# Minibinder variants against a GreA/GreB C-terminal domain protein

The target is a transcription elongation factor GreA/GreB C-terminal domain-containing protein from Flavobacteriaceae.

Target sequence: MKHNELIIEENEFELLKKIINSPQKKTDNVYKQSVRRLENELKSAKILKNEEMPADIVRINSSITVKIEPNLIRDFKIVFPEKSNITQNKLSILSPMALALYGYSVNDEISWQFPSGINKIKILKVQ

Starting binder sequence: MKRREERSEYSEEVREIYREVSSEVSEAIKESEGEDRKEARKFAKRFARRFRERIDEIEDEELAFLLNQMLEGFLFVMLKR

Structure prediction before any mutation:
Amino acid sequence: MKHNELIIEENEFELLKKIINSPQKKTDNVYKQSVRRLENELKSAKILKNEEMPADIVRINSSITVKIEPNLIRDFKIVFPEKSNITQNKLSILSPMALALYGYSVNDEISWQFPSGINKIKILKVQ
Amino acid sequence: MKRREERSEYSEEVREIYREVSSEVSEAIKESEGEDRKEARKFAKRFARRFRERIDEIEDEELAFLLNQMLEGFLFVMLKR
């Protein structure tokens, strides 16, 4: 990994905490697990001001290009849950793919489980 | 950075269910081969809707998340076409 820890911008951190603590969510079990995973990742995050954020870190509203082995190239944007639309390549921060990529850097490789087994995903570009 | 750790152990029941669903998804992808892009995307949306309904009935939160991860992978494959 390029960085030693998850790096999150301070305003994003506060908004994500609000999502975790939302009192109105009578939610399905996928959502509950997604929130639990996000909460765990935020506990050890290094919080930076916006102007201090490295340019190559995956953030909310990042446009990302990934390579999914063996040769699938996909572009998508990570968004807050209410803005998600998979047919427009907008993935909620709570989606499994977004949770796996959030806070990683360009050239990082992440293992992801697909129906055919475990594949690697490489971050090629972050805008 | 290694902030995400995969589980090293799942119950046999979870593994069996996952394996069965994975086989269904793989077959669905294979059966859609040769379809034009528009038809494959229609199929993917119908399959995904039914799959989400199955996931919504699962009480085990970790199994539900794993199956949702599988569904997301399926959509990435199918919507590329």
């Amino acid at each position: 990994m390029k960085h030693n820890e998850l790096i999150i911008e301070e305003n994003e951190f506060e908004l994500l905490k609000k999502i975790i603590n939302s009192p109105q969510k009578k939610t399905d079990n996928v959502y509950k697990q997604s929130v639990r995973r996000l909460e765990n990742e935020l506990k050890s995050a290094k919080i930076l001001k916006n102007e201090e954020m490295p340019a190559d870190i995956v953030r909310i509203n990042s446009s990302i290009t990934v390579k999914i082995e063996p040769n699938l190239i996909r572009d998508f944007k990570i968004v807050f849950p209410e803005k998600s639309n998979i047919t427009q390549n907008k993935l909620s921060i709570l989606s499994p793919m977004a949770l796996a990529l959030y806070g990683y850097s360009v050239n990082d490789e992440i293992s992801w489980q697909f129906p055919s087994g475990i594949n690697k995903i490489k971050i090629l570009k972050v805008q | 950075m290694k902030r995400r750790e995969e589980r090293s152990e799942y119950s046999e029941e979870v593994r069996e269910i996952y394996r069965e669903v994975s086989s269904e998804v793989s077959e669905a992808i294979k059966e859609s081969e040769g379809e034009d892009r528009k038809e494959a995307r229609k199929f993917a949306k119908r399959f995904a809707r039914r799959f989400r309904e199955r996931i919504d009935e699962i009480e085990d939160e970790e199994l539900a998340f794993l199956l949702n991860q599988m569904l997301e992978g399926f959509l990435f494959v199918m919507l590329k076409r």

All structures and outcomes here are computed predictions, and none is a laboratory measurement.

## p.Glu61Gln + p.Leu75Asp + p.Lys80Glu

This variant scores below the starting design, which remains the baseline. In the baseline, Glu61 on binder helix 4 forms a salt bridge with target Arg36 and touches target Asn29 and Lys32. Binder Leu75 grazes target Ile86, and binder Lys80 meets target Leu72. The variant cannot be placed reliably. Losing the charge pair and putting acids beside hydrophobic residues could both contribute.

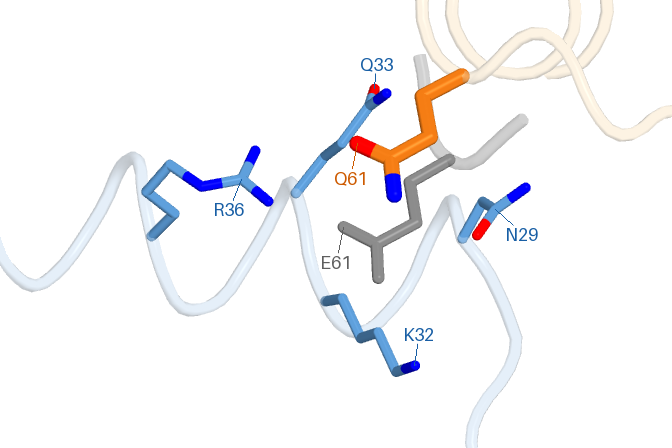
Close-up of p.Glu61Gln with target Asn29, Lys32 and Arg36, showing the old side chain in gray, the new one in orange and target residues in blue. In every panel, a dashed line is a polar contact in that particular model; the text counts only contacts that most of the models share.

## p.Arg4Asn + p.Asn68Leu + p.Glu72Lys

Predicted binding is much weaker, and the binding mode becomes uncertain. In the baseline, Arg4 on binder helix 1 pairs with target Glu41, and binder Asn68 touches target Val30. Binder Glu72 hydrogen-bonds to the backbone of target Met97. Lysine cannot accept such a bond, making it a plausible culprit, although the mutations are not separated here.

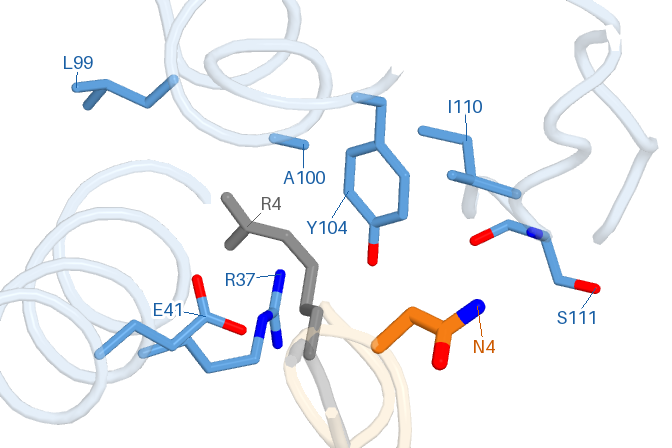
Close-up of p.Arg4Asn with target Arg37, Glu41, Leu99 and Ala100.

## p.Glu72Asp

Computed binding goes down. Glu72, on binder helix 4, lies against target Pro96, Met97 and Trp112 while bonding to the Met97 backbone. Aspartate keeps the charge but is a methylene shorter, and no dependable pose emerges with it. Charge alone therefore seems insufficient at this position.

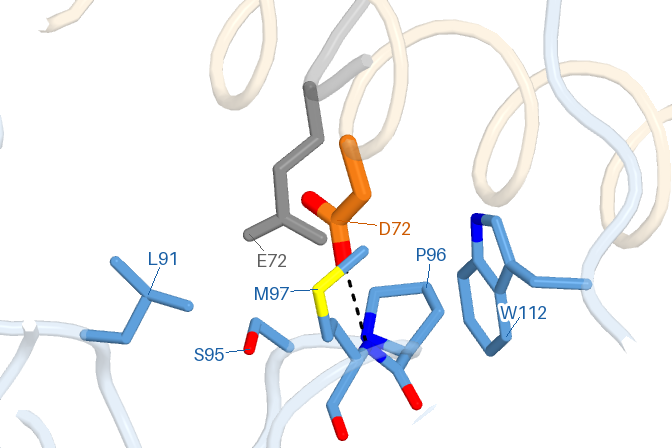
Close-up of p.Glu72Asp with target Ser95, Pro96, Met97 and Trp112.

## p.Gln69Glu

The variant is inferior by the score. Residue 69 of binder helix 4 touches target Pro96 and Trp112 both before and after, while binder Glu72 loses contact with Trp112. The shape hardly changes, so the cost may come from placing a charge against nonpolar rings and giving up the amide's hydrogen-bond donor.

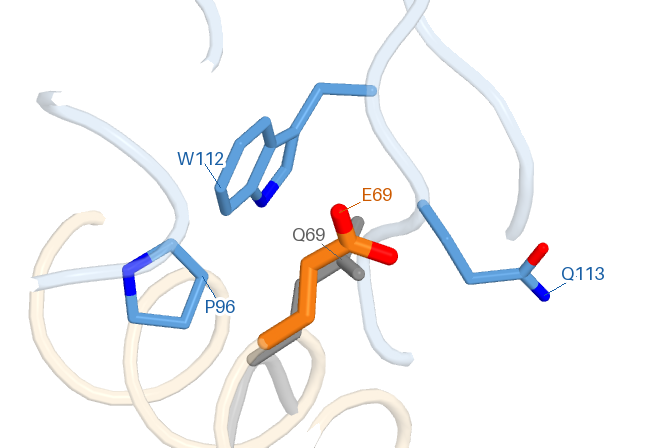
Close-up of p.Gln69Glu with target Pro96, Trp112 and Gln113.

## p.Glu62Lys + p.Gln69Glu + p.Phe76Asn

Predicted binding is essentially unchanged, and the baseline stays. The binder docks differently, however. Its residue 62 moves from the edge of target Gln33 to Val30. Binder Glu69 leaves target Pro96 and Trp112 to lie against target Phe76 and form a salt bridge with Arg74. Binder residue 76 trades target Arg74 and Met97 for Leu72. The tie says little about these side chains in the original pose.

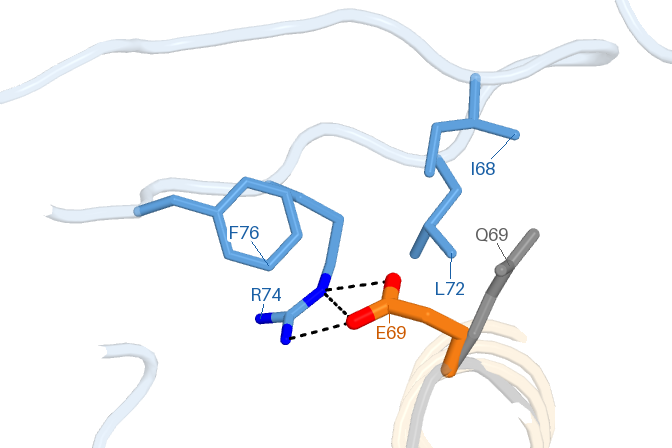
Close-up of p.Gln69Glu with target Leu72, Arg74 and Phe76, the old binder overlaid on the new pose.

## p.Ile58Leu

This mutation scores below the baseline and leaves the binder's placement unresolved. Ile58, in the binder loop before helix 4, hydrogen-bonds to target Asn29 through its main chain. Leucine has the same backbone groups, so the contacts do not explain the result. An effect of side-chain branching on loop shape is possible.

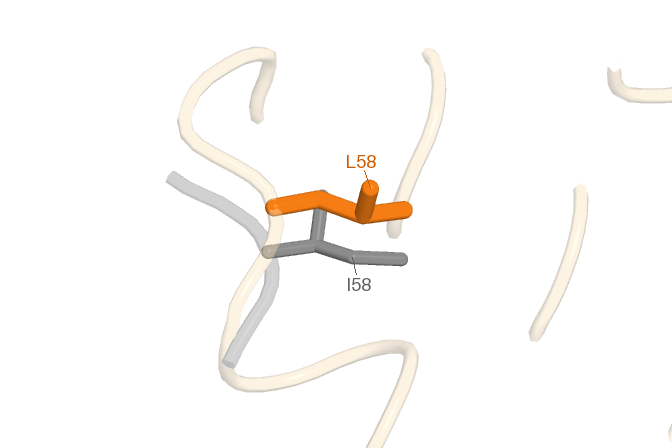
Close-up of p.Ile58Leu, with no target residue near enough to be drawn.

## p.Lys2Arg + p.Arg4Met + p.Ser26Asn

Computed binding goes up, and this variant becomes the baseline. On binder helix 2, Ser26 only grazes target Pro115, whereas the longer Asn26 rests against it and hydrogen-bonds to its backbone.

On helix 1, neither Arg2 nor Met4 holds a consistent contact. Replacing binder Arg4 gives up the salt bridge to target Glu41 and contacts with Leu99 and Ala100, but also removes a positive charge near target Arg37. The new bond and the relieved repulsion could both help, and no mutation can be credited alone.

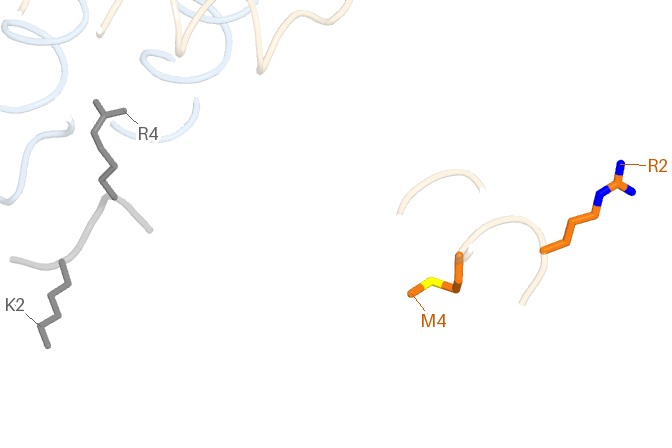
Close-up of p.Arg4Met and p.Lys2Arg, the old binder overlaid on the new pose, with no target residue near enough to be drawn.

## p.Phe76Ile

The variant is superior by the score and is carried forward. Near the end of binder helix 4, Phe76 lies against target Arg74, Leu91 and Met97. Isoleucine keeps the main-chain hydrogen bond to Arg74 and the Met97 contact, leaves Leu91, and meets the target's own Phe76. A compact, branched side chain may fit this hydrophobic patch better than a flat ring.

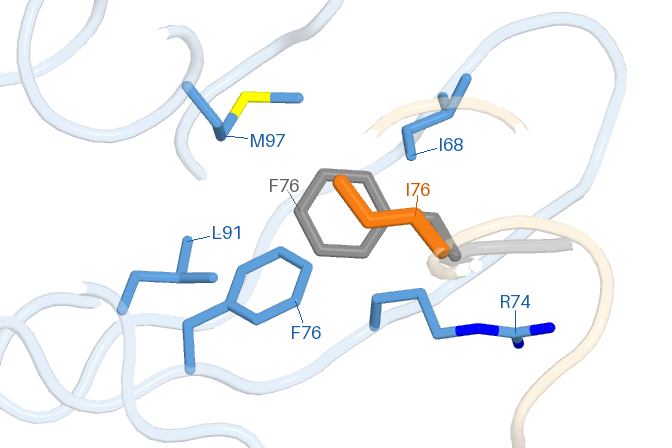
Close-up of p.Phe76Ile with target Arg74, Phe76, Leu91 and Met97.

## p.Asn68Ser

Predicted binding is weaker. Residue 68 of binder helix 4 still touches target Val30, but its neighbors lose ground. Binder Gln69 drops the hydrogen bond it makes in this baseline to the target Gln113 backbone, and binder Glu72 parts from target Pro96. The smaller serine may let the helix settle slightly differently.

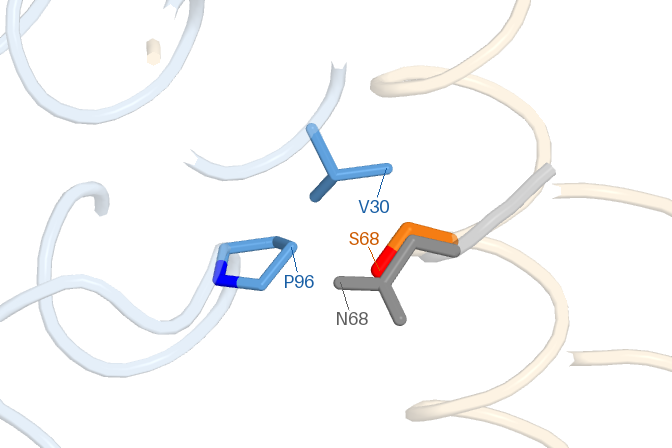
Close-up of p.Asn68Ser with target Val30 and Pro96.

## p.Ser22Arg

This mutation scores above the baseline and is retained. Ser22, on binder helix 2, hydrogen-bonds to the backbone of target Pro115. Arginine keeps that bond, adds another to the target Ser116 backbone, and lies against the proline. A long side chain ending in hydrogen-bond donors appears well matched to the exposed carbonyls of this target loop.

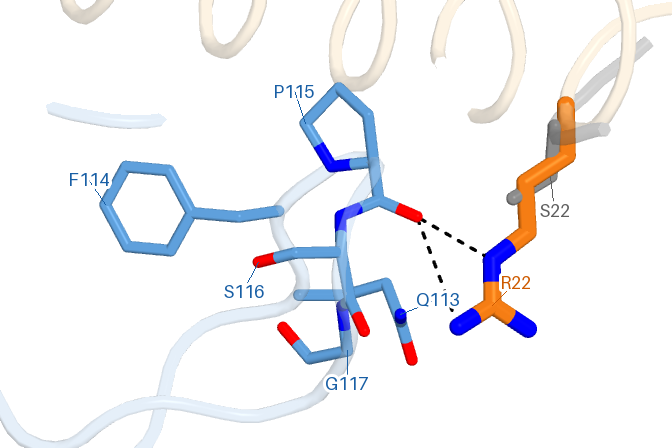
Close-up of p.Ser22Arg with target Phe114, Pro115 and Ser116.

## p.Gln69Ile

Computed binding goes down. Isoleucine preserves the contacts with target Pro96 and Trp112 but cannot make the glutamine's hydrogen bond to the target Gln113 backbone. Gains at the binder's N-terminus, including a salt bridge from Arg2 to target Glu41, do not compensate. Together with the glutamate result, this suggests that the position prefers a neutral hydrogen-bond donor.

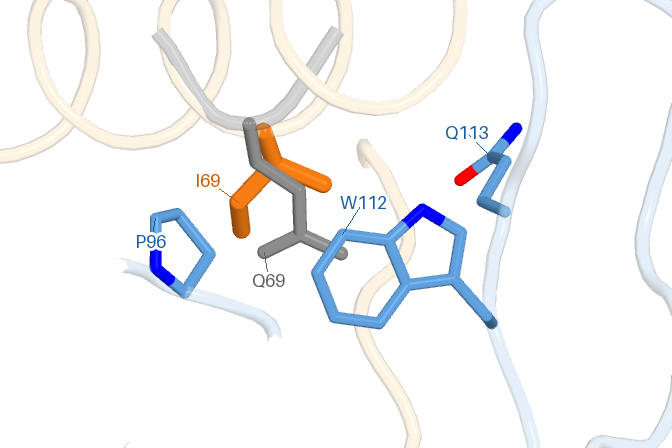
Close-up of p.Gln69Ile with target Pro96, Trp112 and Gln113.

## p.Glu61Asp + p.Glu72Asp + p.Lys80Asn

The variant scores far below the baseline, and the binder shifts. Its shortened residue 61 loses target Asn29, Lys32 and the Arg36 salt bridge, and only brushes Gln33. Binder Asp72 still holds target Met97 but lacks the bond that Glu72 now makes to target Ser95. Binder residue 80 exchanges target Leu72 for hydrogen bonds to Asn89 and the Asp75 backbone. Binder Arg22 also releases target Ser116. Reduced reach of both acids is a plausible cause, though their shares are unknown.

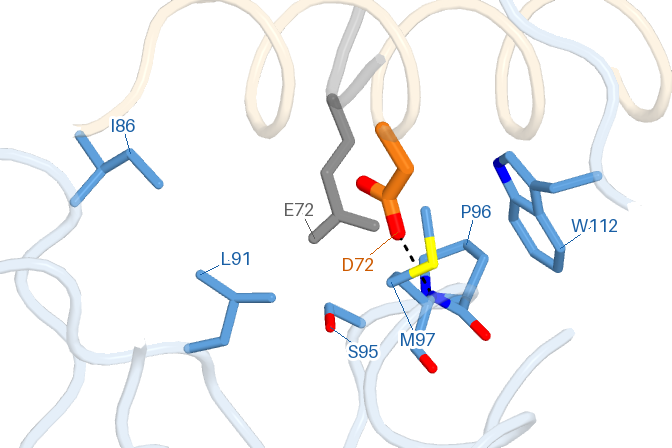
Close-up of p.Glu72Asp with target Ser95, Pro96 and Met97.

## p.Glu62Asp

Predicted binding is weaker with this substitution. In the current baseline, Glu62 on binder helix 4 forms a salt bridge with target Arg37. Aspartate instead hydrogen-bonds to target Gln33, apparently too short to keep the charge pair. The binder's C-terminal contacts also rearrange, with Arg81 pairing with target Asp75 and Lys80 leaving target Leu72, without offsetting the loss.

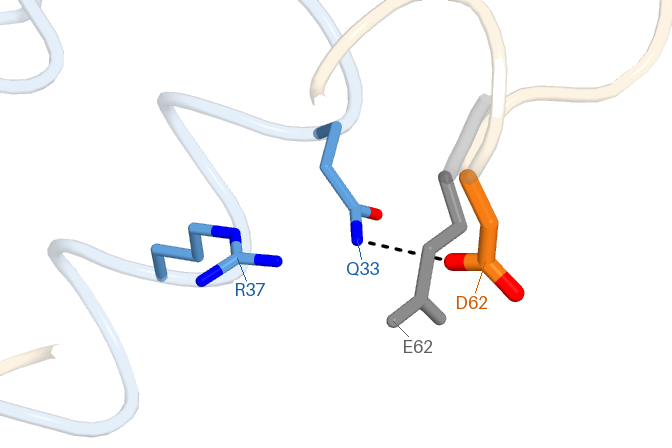
Close-up of p.Glu62Asp with target Gln33 and Arg37.

## p.Met1Ser + p.Gln69Ile + p.Glu72Asp

Computed binding drops sharply. Binder residue 1 has no stable contact in either form. Binder Ile69 adds target Met97 to its neighbors but lacks the bond to Gln113, and binder Asp72 misses target Ser95. The pose shifts, and binder Arg22 loses its hold on target Pro115 and Ser116. Each helix 4 mutation is unfavorable alone, so their costs may be accumulating.

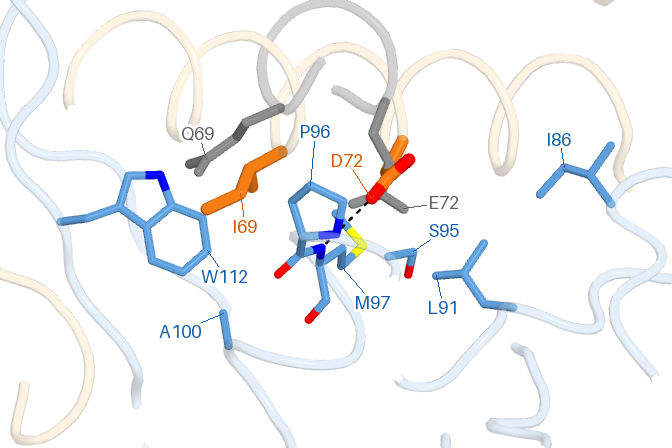
Close-up of p.Glu72Asp and p.Gln69Ile with target Ser95, Pro96, Met97 and Trp112.

## p.Glu72Asp

On the current baseline, this mutation is inferior by the score. Here aspartate keeps the glutamate's hydrogen bonds to target Ser95 and the Met97 backbone, so its own contacts do not account for the decline. Elsewhere, binder Gln69 loses its bond to target Gln113 and binder Lys80 leaves target Leu72, while other contacts form. The shorter side chain may satisfy its partners at the expense of the surrounding fit.

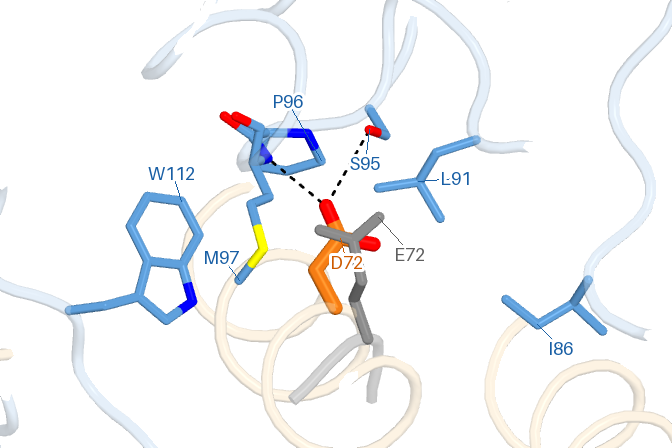
Close-up of p.Glu72Asp with target Leu91, Ser95, Pro96 and Met97.

## p.Phe65Asp

The variant scores below the baseline. Phe65, on binder helix 4, sits among target Gln33, Ser34, Arg37, Pro96 and Leu99, spanning separate helical segments. Aspartate replaces all of this with a salt bridge to Arg37. The binder shifts, and its Glu59, Glu61 and Gln69 lose target Asn29, Lys32 and Pro96, respectively. A charge pair seems a poor substitute for the ring that fills this site.

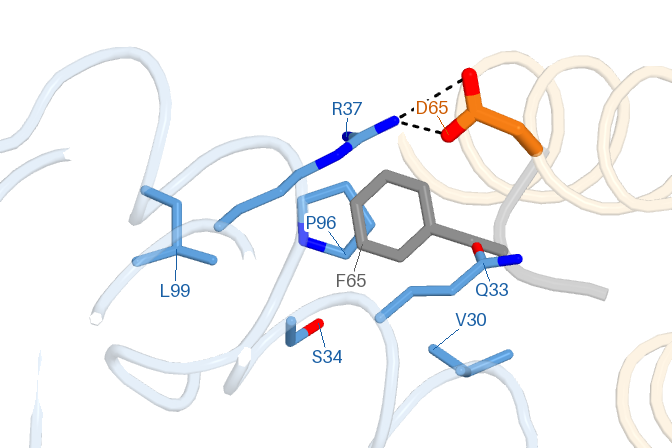
Close-up of p.Phe65Asp with target Gln33, Ser34, Arg37, Pro96 and Leu99.

## p.Arg22Tyr + p.Glu62Arg + p.Leu75Tyr

Predicted binding is far weaker. Binder Tyr22 touches target Pro115 and Ser116 without bonding to their backbone. The charge reversal at binder position 62 removes the salt bridge with target Arg37, while binder Tyr75 meets target Ile86 just as leucine does. In the shifted pose, binder Asn26 and Ile29 also leave target Pro115. The polar losses at positions 22 and 62 are the likeliest causes, although neither is isolated.

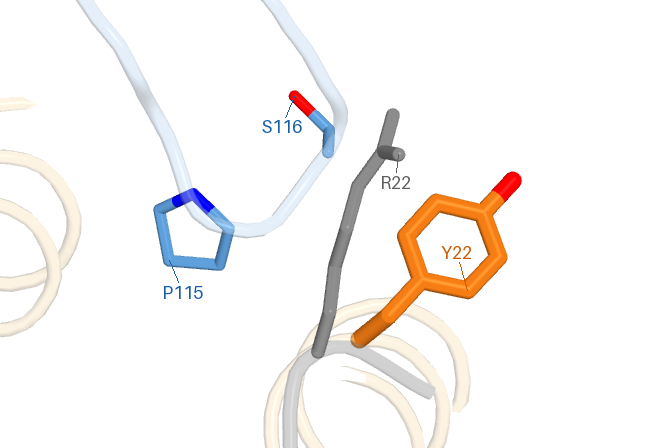
Close-up of p.Arg22Tyr with target Pro115 and Ser116, the old binder overlaid on the new pose.

## p.Arg22Leu + p.Ala64Leu + p.Ile76Met

This combination is markedly inferior by the score. Binder Leu22 touches target Pro115 but cannot donate the arginine's hydrogen bonds. Binder Met76 keeps its main-chain bond to target Arg74, while its side chain moves from target Arg74 and Phe76 to Leu91 and Met97.

Binder Ala64 touches only target Asn29, whereas leucine also reaches Val30 and Gln33. The pose shifts, and binder Glu59 and Glu61 both lose target Asn29. The added bulk may displace the helix, but its effect cannot be separated from those of the other mutations.

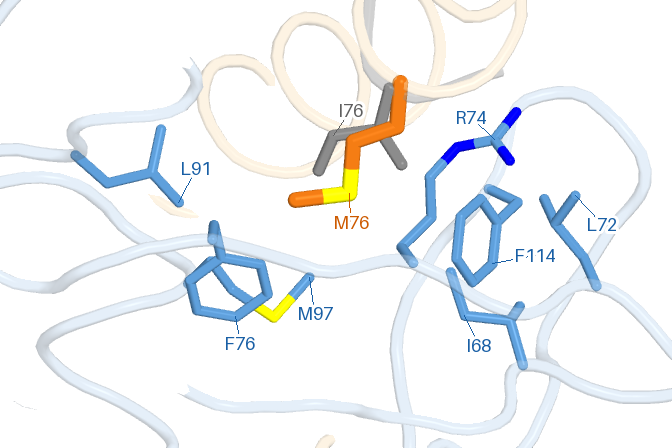
Close-up of p.Ile76Met with target Arg74, Phe76, Leu91 and Met97.

## Best design

The best design carries p.Lys2Arg + p.Arg4Met + p.Ser22Arg + p.Ser26Asn + p.Phe76Ile. It scores far above the starting design, and its interface is predicted with confidence.

Its sequence is: MRRMEERSEYSEEVREIYREVRSEVNEAIKESEGEDRKEARKFAKRFARRFRERIDEIEDEELAFLLNQMLEGFLIVMLKR

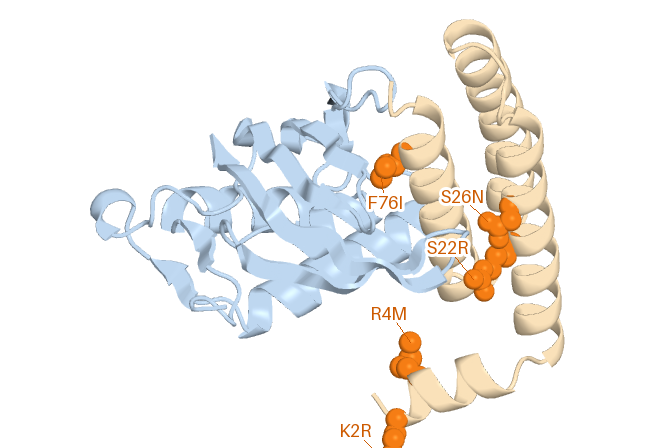
The final complex, with the target in pale blue, the binder in pale orange and side chains that differ from the start as orange spheres.

## What the target wants from a binder

The predictions favor a binder whose helix 4 carries most of the interface. At the start of that helix, glutamates at binder positions 61 and 62 pair with target Arg36 and Arg37, and the preceding loop bonds to target Asn29 through the main chain of Ile58 and Glu59. Position 65 suits a large hydrophobic ring against target Pro96 and Leu99. Position 68 prefers asparagine to serine, and alanine at 64 may leave needed room.

Further along, the favored residues are glutamine at binder position 69, bonding to the target Gln113 backbone, and glutamate at 72, bonding to target Ser95 and Met97. Position 76 prefers isoleucine to phenylalanine beside target Arg74 and Phe76.

On helix 2, the predictions favor hydrogen-bond donors facing the backbone of target Pro115 and Ser116, while binder Val25, Ile29 and, from helix 4, Met70 surround the proline. Arg22 has direct support from a single mutation, whereas Asn26 is supported only in combination. The starting contacts of helix 1 appear dispensable.

The predictions argue against shortening the interface glutamates, replacing binder Phe65 with an acid, or exchanging backbone-bonding side chains for hydrophobic ones. Even conservative substitutions, including leucine for binder Ile58, can weaken predicted binding.